# Minibinder substitutions against a MarR family regulator

An arginine on a helix of the target, a MarR family transcriptional regulator, gave this site its character, offering a positive charge at the end of a long, partly nonpolar side chain. Nearby lay a second arginine and an adjacent proline and tyrosine.

Target sequence: MSRPRLGYLLKHANLRLSELVGAALAPYGIDGREFAVLALLDSPVPMSQLDAARRLGIDRTTMVAMVDALERKDLVRRRPHPDDRRKNVVEPTERGHRTLGGARIAVDAAEEEFLSALSGGDAGLLRDVLERLVPPPAG

Starting minibinder, 94 residues: MEEEEKKLKELFSPVADVSEVLISENGIVITARKGGELYNITIQPSEESYESLGKGVKIKKVGADPSKSVKEIAEDILNMSEEELEELRKKMFQ

Co-folded model of the target and the binder:
Amino acid sequence: MSRPRLGYLLKHANLRLSELVGAALAPYGIDGREFAVLALLDSPVPMSQLDAARRLGIDRTTMVAMVDALERKDLVRRRPHPDDRRKNVVEPTERGHRTLGGARIAVDAAEEEFLSALSGGDAGLLRDVLERLVPPPAG
Amino acid sequence: MEEEEKKLKELFSPVADVSEVLISENGIVITARKGGELYNITIQPSEESYESLGKGVKIKKVGADPSKSVKEIAEDILNMSEEELEELRKKMFQ
Repeated sequence: MSRPRLGYLLKHANLRLSELVGAALAPYGIDGREFAVLALLDSPVPMSQLDAARRLGIDRTTMVAMVDALERKDLVRRRPHPDDRRKNVVEPTERGHRTLGGARIAVDAAEEEFLSALSGGDAGLLRDVLERLVPPPAG
Repeated sequence: MEEEEKKLKELFSPVADVSEVLISENGIVITARKGGELYNITIQPSEESYESLGKGVKIKKVGADPSKSVKEIAEDILNMSEEELEELRKKMFQ
């Protein structure tokens, strides 16, 4: 069998990681994408929905729907941007911060489980090489 | 819901340093530290319980009556006898 292409390997590795993360997040009532949004919004700098969409690589319509879902769950809120009243910033609520705190612990454990098939050396190497291949999260 | 979360936090605090209790549609999630170990515990309507280990954290899922809602499970816990509560605490932290 010929060597699988890199795109195949990355897709399937991510699918397995996403399954573990999804299972870890289920008790919190959020999915992996909602977690990613919530975690991004936990920032000392106010963030608009447009900025959040850009940083996550998500189109505007999808971001609006995700923010709406998080708002219905009382995990985020919208408020006027301090420097531009025509913009809204999105930020976690108190319940959003509490949820994120626990969810991060569960996601960290899921990532460790994903990496547990590798030696400690290989796990560290994987993180290092992936960081060279992808831009860092905006922040 | 925040009132029940606070009551549960107080209920579990004698046996562990509980930093968070969250009641969601899918479970009661407890974050606590005991004996130098960080615990992330979910009590959920399921017949199954299990434990796994992350780096520096114990992940526990504690099954409860699968026919009940999470809110009903929370109310049952708040009304447990001391003997029932001790049994639950063992499942959570031992």

The distinctive arginine was target R98, and its neighbours were R95, P27 and Y28. All structures and effects on binding were computed predictions, not measurements. Each trial was built on and compared with the baseline, the best design up to that point.

## Trial 1: L22M and V29W

Given L22M and V29W, binding was expected to be greatly diminished. On neighbouring binder strands, L22 had rested against target Y28 and R98, and V29 against P27 and Y28. The variant could not be placed reliably. Crowding by tryptophan was plausible, but the substitutions were not tested separately.

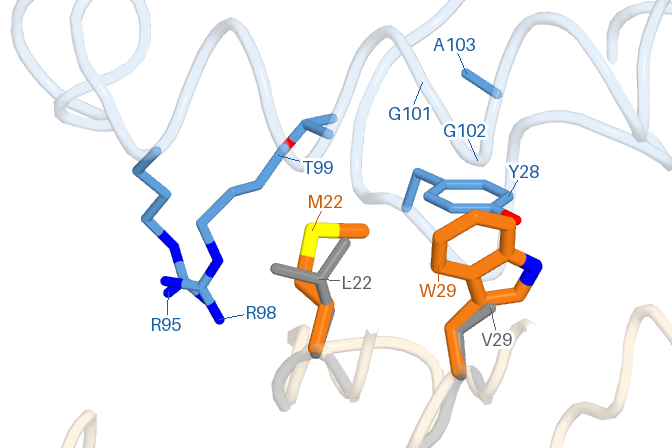
L22M and V29W laid onto the earlier pose near target Y28, R95, R98 and T99, with old side chains gray, new ones orange and target residues blue. Each close-up shows one of several predicted models, with close polar atoms joined by dashes; a bond that most other predictions lack is treated as absent in the text.

## Trial 2: E2D and N26Q

When introduced together, E2D and N26Q impaired predicted binding. Binder loop residue 2 gave up only a glancing contact with target R98, which binder M1 now met. In another loop, Q26 still lay against target A26 and P27 but lacked asparagine's hydrogen bond to the A26 backbone, perhaps because the longer side chain overshot it.

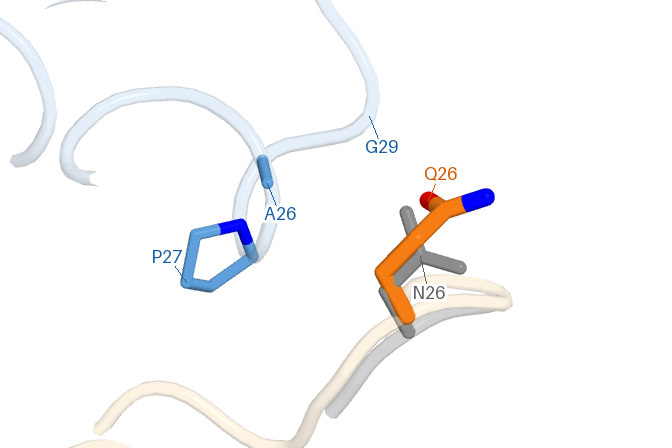
N26Q beside target A26, P27 and G29.

## Trial 3: E20D and L53V

For modelled binding, E20D with L53V was beneficial. On the binder's first strand, D20 kept the salt bridge to target R98 without glutamate's packing against it, and binder L22 gained contact with target T99. Position 53, on the fourth strand, had no stable target contact either way. The shorter acid may have fitted better, though an indirect contribution from valine remained possible. Both substitutions entered the baseline.

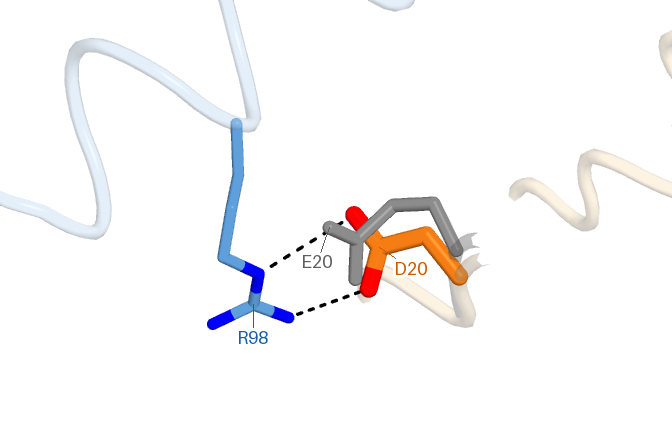
E20D beside target R98.

## Trial 4: E5Y

Looking at E5Y, the computed binding verdict was strongly unfavorable. From the binder's first helix, E5 had formed salt bridges with target R95 and R98; tyrosine merely leaned on R98, and binder L22 lost contact with that arginine. Binder E2 took up bridges to the arginines without rescuing the result, suggesting that the charge's location mattered.

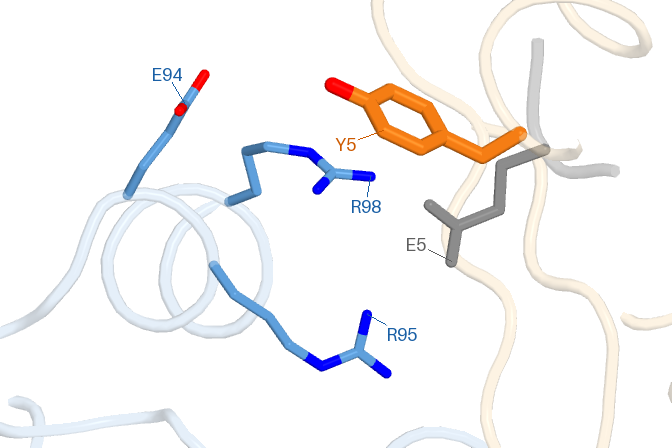
E5Y with target E94, R95 and R98.

## Trial 5: L22F and S24Q

With L22F and S24Q, much weaker binding was expected. Binder L22 had nestled among target Y28, R95, R98 and T99, while loop residue S24 hydrogen-bonded to the target's P27 backbone and touched Y28. No dependable pose emerged. Either larger side chain might have disturbed this close fit.

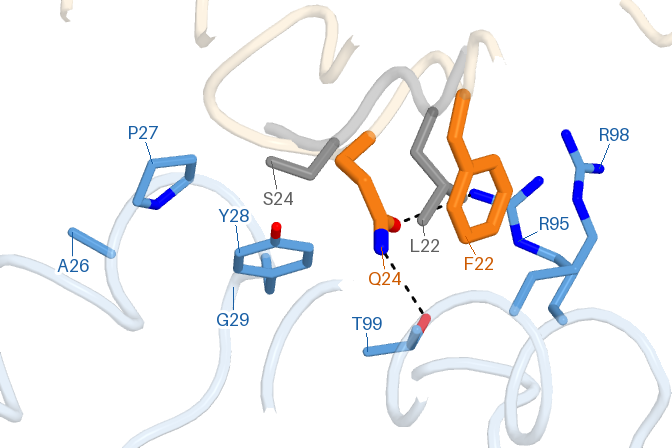
L22F and S24Q near target P27, Y28, R95 and R98.

## Trial 6: V29F

Introduced alone, V29F severely impaired predicted binding. Valine on the binder's second strand had sat against target P27 and Y28, and phenylalanine left the binder's placement uncertain. The space probably could not hold an aromatic ring, consistent with the earlier tryptophan variant.

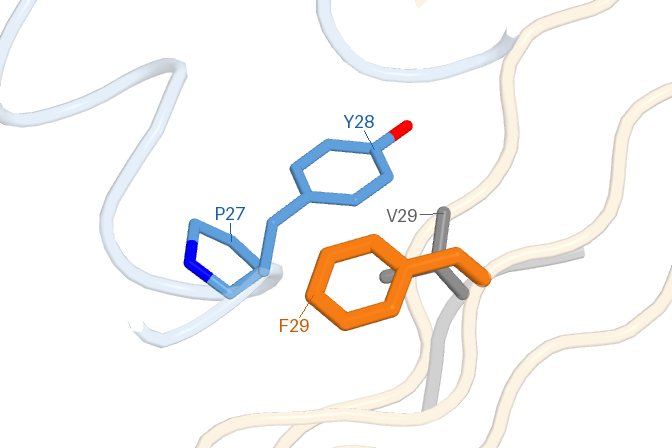
V29F beside target P27 and Y28.

## Trial 7: D20Y

For predicted binding, D20Y was highly detrimental. Tyrosine lay against target R98 and hydrogen-bonded to the target's G102 backbone, but the salt bridge disappeared, as did binder L22's contact with R98. Since glutamate and aspartate both paired with this arginine, charge appeared to be worth more here than the new contacts.

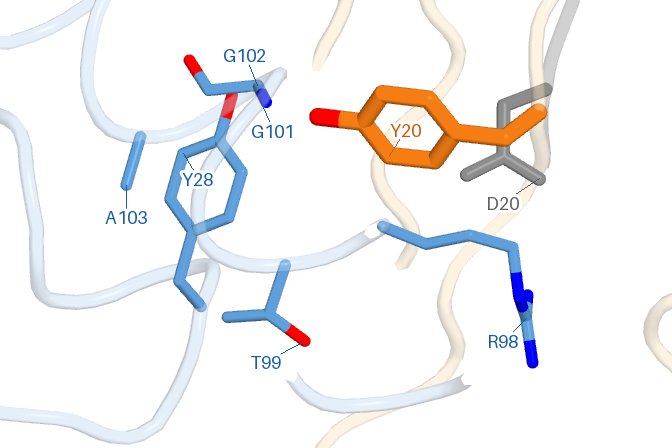
D20Y near target Y28, R98 and G102.

## Trial 8: L22P

On L22P, the computed verdict was strongly unfavorable. Leucine's seat among target Y28, R95, R98 and T99 gave way to a complex with no trustworthy arrangement. Proline has less reach and no backbone NH, so it may have both emptied that space and distorted the binder's first strand.

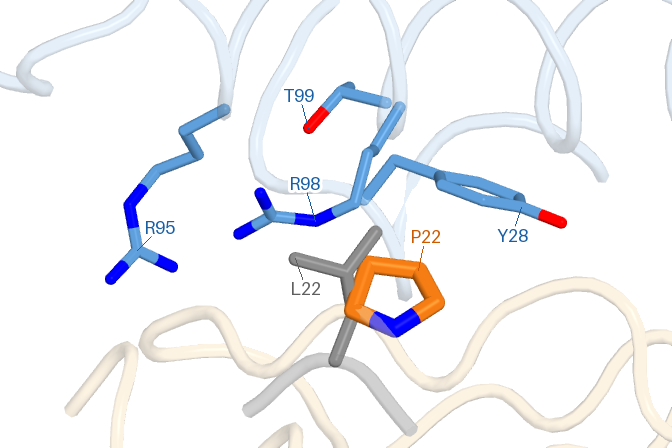
L22P among target Y28, R95, R98 and T99.

## Trial 9: I23Y and K61I

Given I23Y and K61I, binding was expected to diminish. Binder position 23, on the first strand, kept its backbone hydrogen bond to target R95. On the fifth strand, isoleucine could not replace K61's hydrogen bond to the backbone of target A23. That loss was visible, but neither substitution could be singled out as the cause.

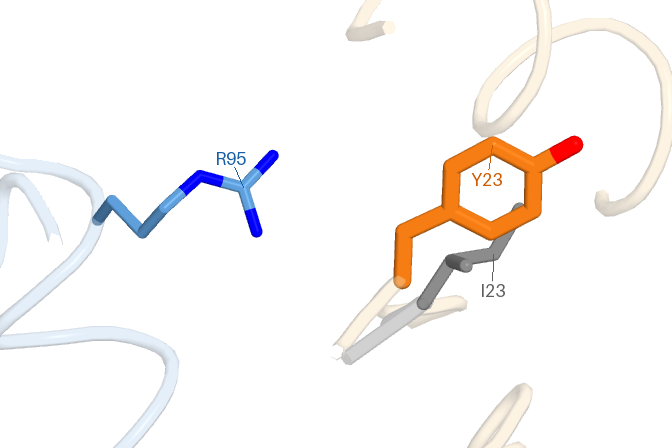
I23Y beside target R95.

## Trial 10: S24T and G27A

When placed in the same binder loop, S24T and G27A improved predicted binding. Threonine preserved serine's hydrogen bond to the target's P27 backbone and its contact with Y28. Alanine settled against target P27, which glycine had only grazed. The added methyl groups may have tightened the fit or steadied the loop, and both were carried forward.

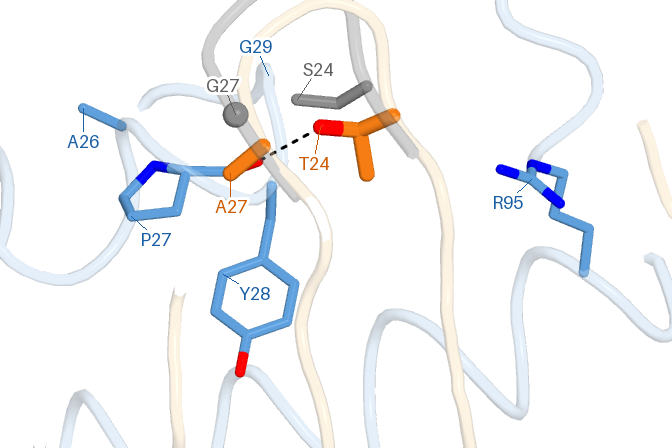
S24T and G27A near target A26, P27 and Y28.

## Trial 11: E5F

For modelled binding, E5F was very detrimental. The salt bridges to target R95 and R98 were reduced to a ring lying against R98, and added contact between binder K55 and target E112 did not compensate. As with tyrosine here, the missing negative charge was the likely cause.

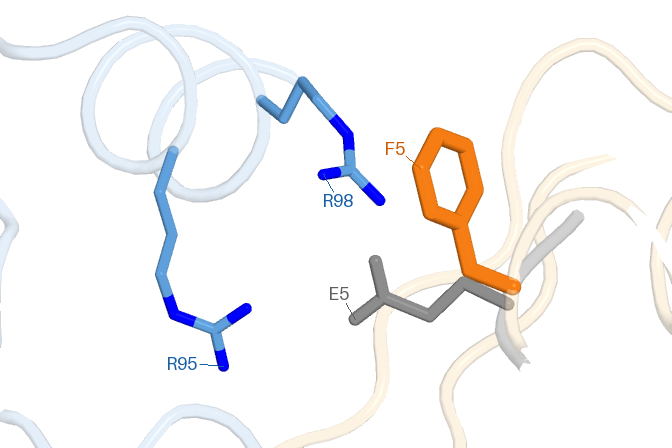
E5F with target R95 and R98.

## Trial 12: L22Y

For L22Y, the predicted verdict was heavily unfavorable. In this baseline, leucine touched target Y28, R95 and T99. Tyrosine kept T99 and reached R98 but left Y28 and R95, while binder L38 parted from target I105. The position seemed to suit a branched aliphatic side chain better than a ring.

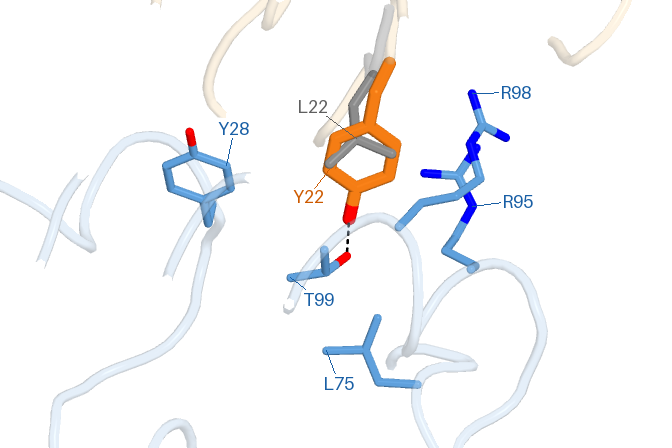
L22Y among target Y28, R95, R98 and T99.

## Trial 13: A27W and K55N

Given the loop substitutions A27W and K55N, expected binding fell sharply. Tryptophan covered target A26 as well as P27, N55 sat closer against target E112, and binder V57 reached target I105. However, binder T24 lost target Y28, and binder N26 lost its hydrogen bond to target A26 and its contact with P27. The bulky ring may have displaced its own loop, although K55N could have contributed.

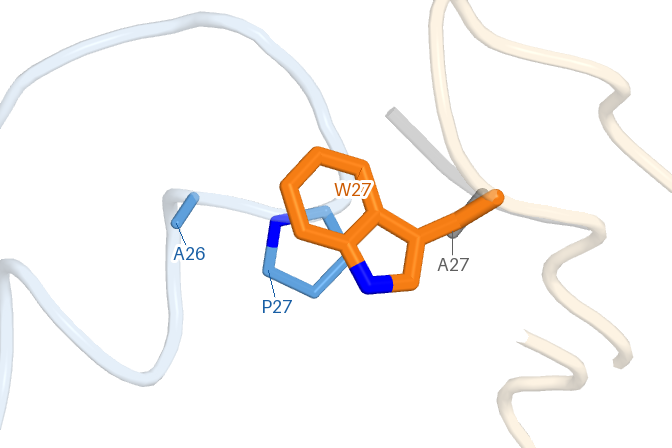
A27W beside target A26 and P27.

## Trial 14: N26D and V29L

Introducing N26D and V29L had essentially no effect on predicted binding, and the baseline stood. Aspartate stayed against target P27 but, lacking asparagine's amide donor, lost the hydrogen bond to the A26 backbone. Leucine retained valine's contacts with target P27 and Y28. Both substitutions may have been tolerated, or their effects may have cancelled.

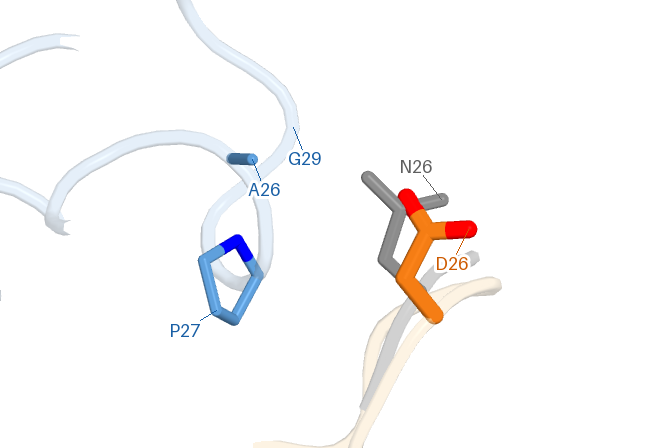
N26D beside target A26, P27 and G29.

## Trial 15: A27L and I59Y

For computed binding, A27L with I59Y was severely detrimental. Binder A27 had met target P27, and I59 on the fifth strand had met target A109. The variant had no convincing pose, so crowding at either enlarged position remained only an inference.

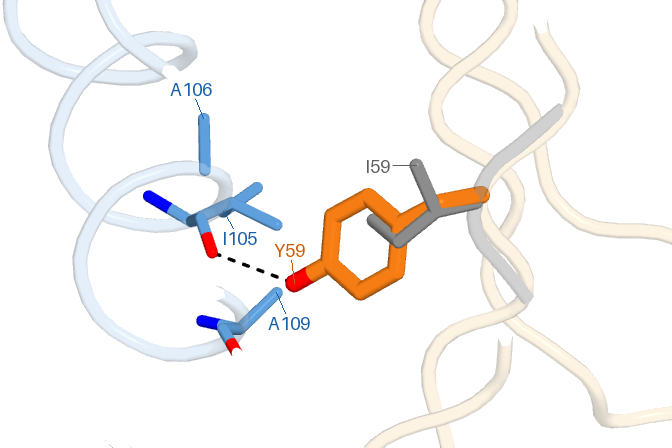
I59Y near target I105, A106 and A109.

## Trial 16: A32P and N40Q

Looking at A32P and N40Q, the modelled verdict was unfavorable. On the binder's third strand, Q40 kept the hydrogen bond to target Y28, traded packing against I105 for Y28, and bonded to the G102 backbone. Binder V57 also reached target A109. These contacts did not explain the decline. Position 32 had no lasting target contact, but proline might have strained the second strand.

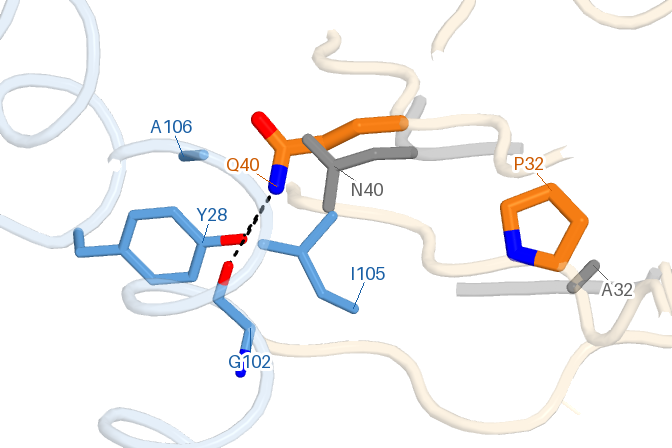
N40Q and A32P with target Y28, G102 and I105.

## Trial 17: K61Y

Given K61Y, binding was expected to improve, and the substitution was kept. Lysine only brushed target A23 in this baseline, and tyrosine made no persistent target contact. Elsewhere, binder M1, K55 and V57 gained contact with target R98, E112 and I105 respectively, while binder L38 left I105. The benefit seemed indirect, and its mechanism was unclear.

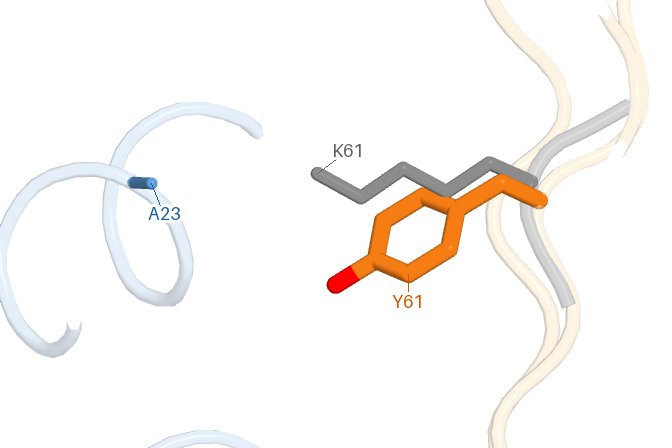
K61Y with target A23.

## The design with E20D, S24T, G27A, L53V and K61Y

The design from trial 17 was the best overall, with a confidently modelled interface and far better predicted binding than the start.

Final sequence: MEEEEKKLKELFSPVADVSDVLITENAIVITARKGGELYNITIQPSEESYESVGKGVKIKYVGADPSKSVKEIAEDILNMSEEELEELRKKMFQ

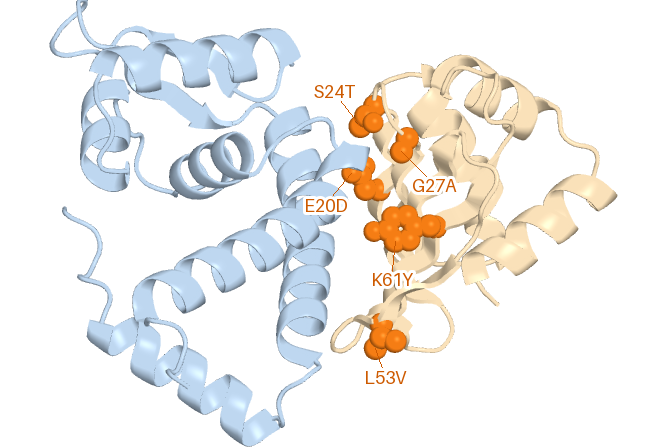
The final complex, with the target pale blue, the binder pale orange and side chains that differ from the start as orange spheres.

## What the predictions favored

Facing target R95 and R98, the predictions favored acids at binder positions 5 and 20, with glutamate and aspartate respectively in the best design. Leucine was preferred at binder position 22, against target Y28, R95 and T99, flanked by backbone hydrogen bonds from binder V21 and I23 to the arginines.

Around target A26, P27 and Y28, they favored compact binder side chains: T24 and A27 as a pair, N26 for its hydrogen bond, and valine at 29, although D26 with L29 did about as well. Binder N40 hydrogen-bonded to target Y28, while binder V57, I59 and K55 extended the interface to target I105, A109 and E112. Tyrosine was favored at binder position 61 without a steady contact of its own.

The predictions argued most clearly against aromatic rings at binder positions 5, 20, 22 and 29, and against proline at 22. Bulky residues at 27 and proline at 32 also looked worth avoiding, though that evidence came only from paired substitutions.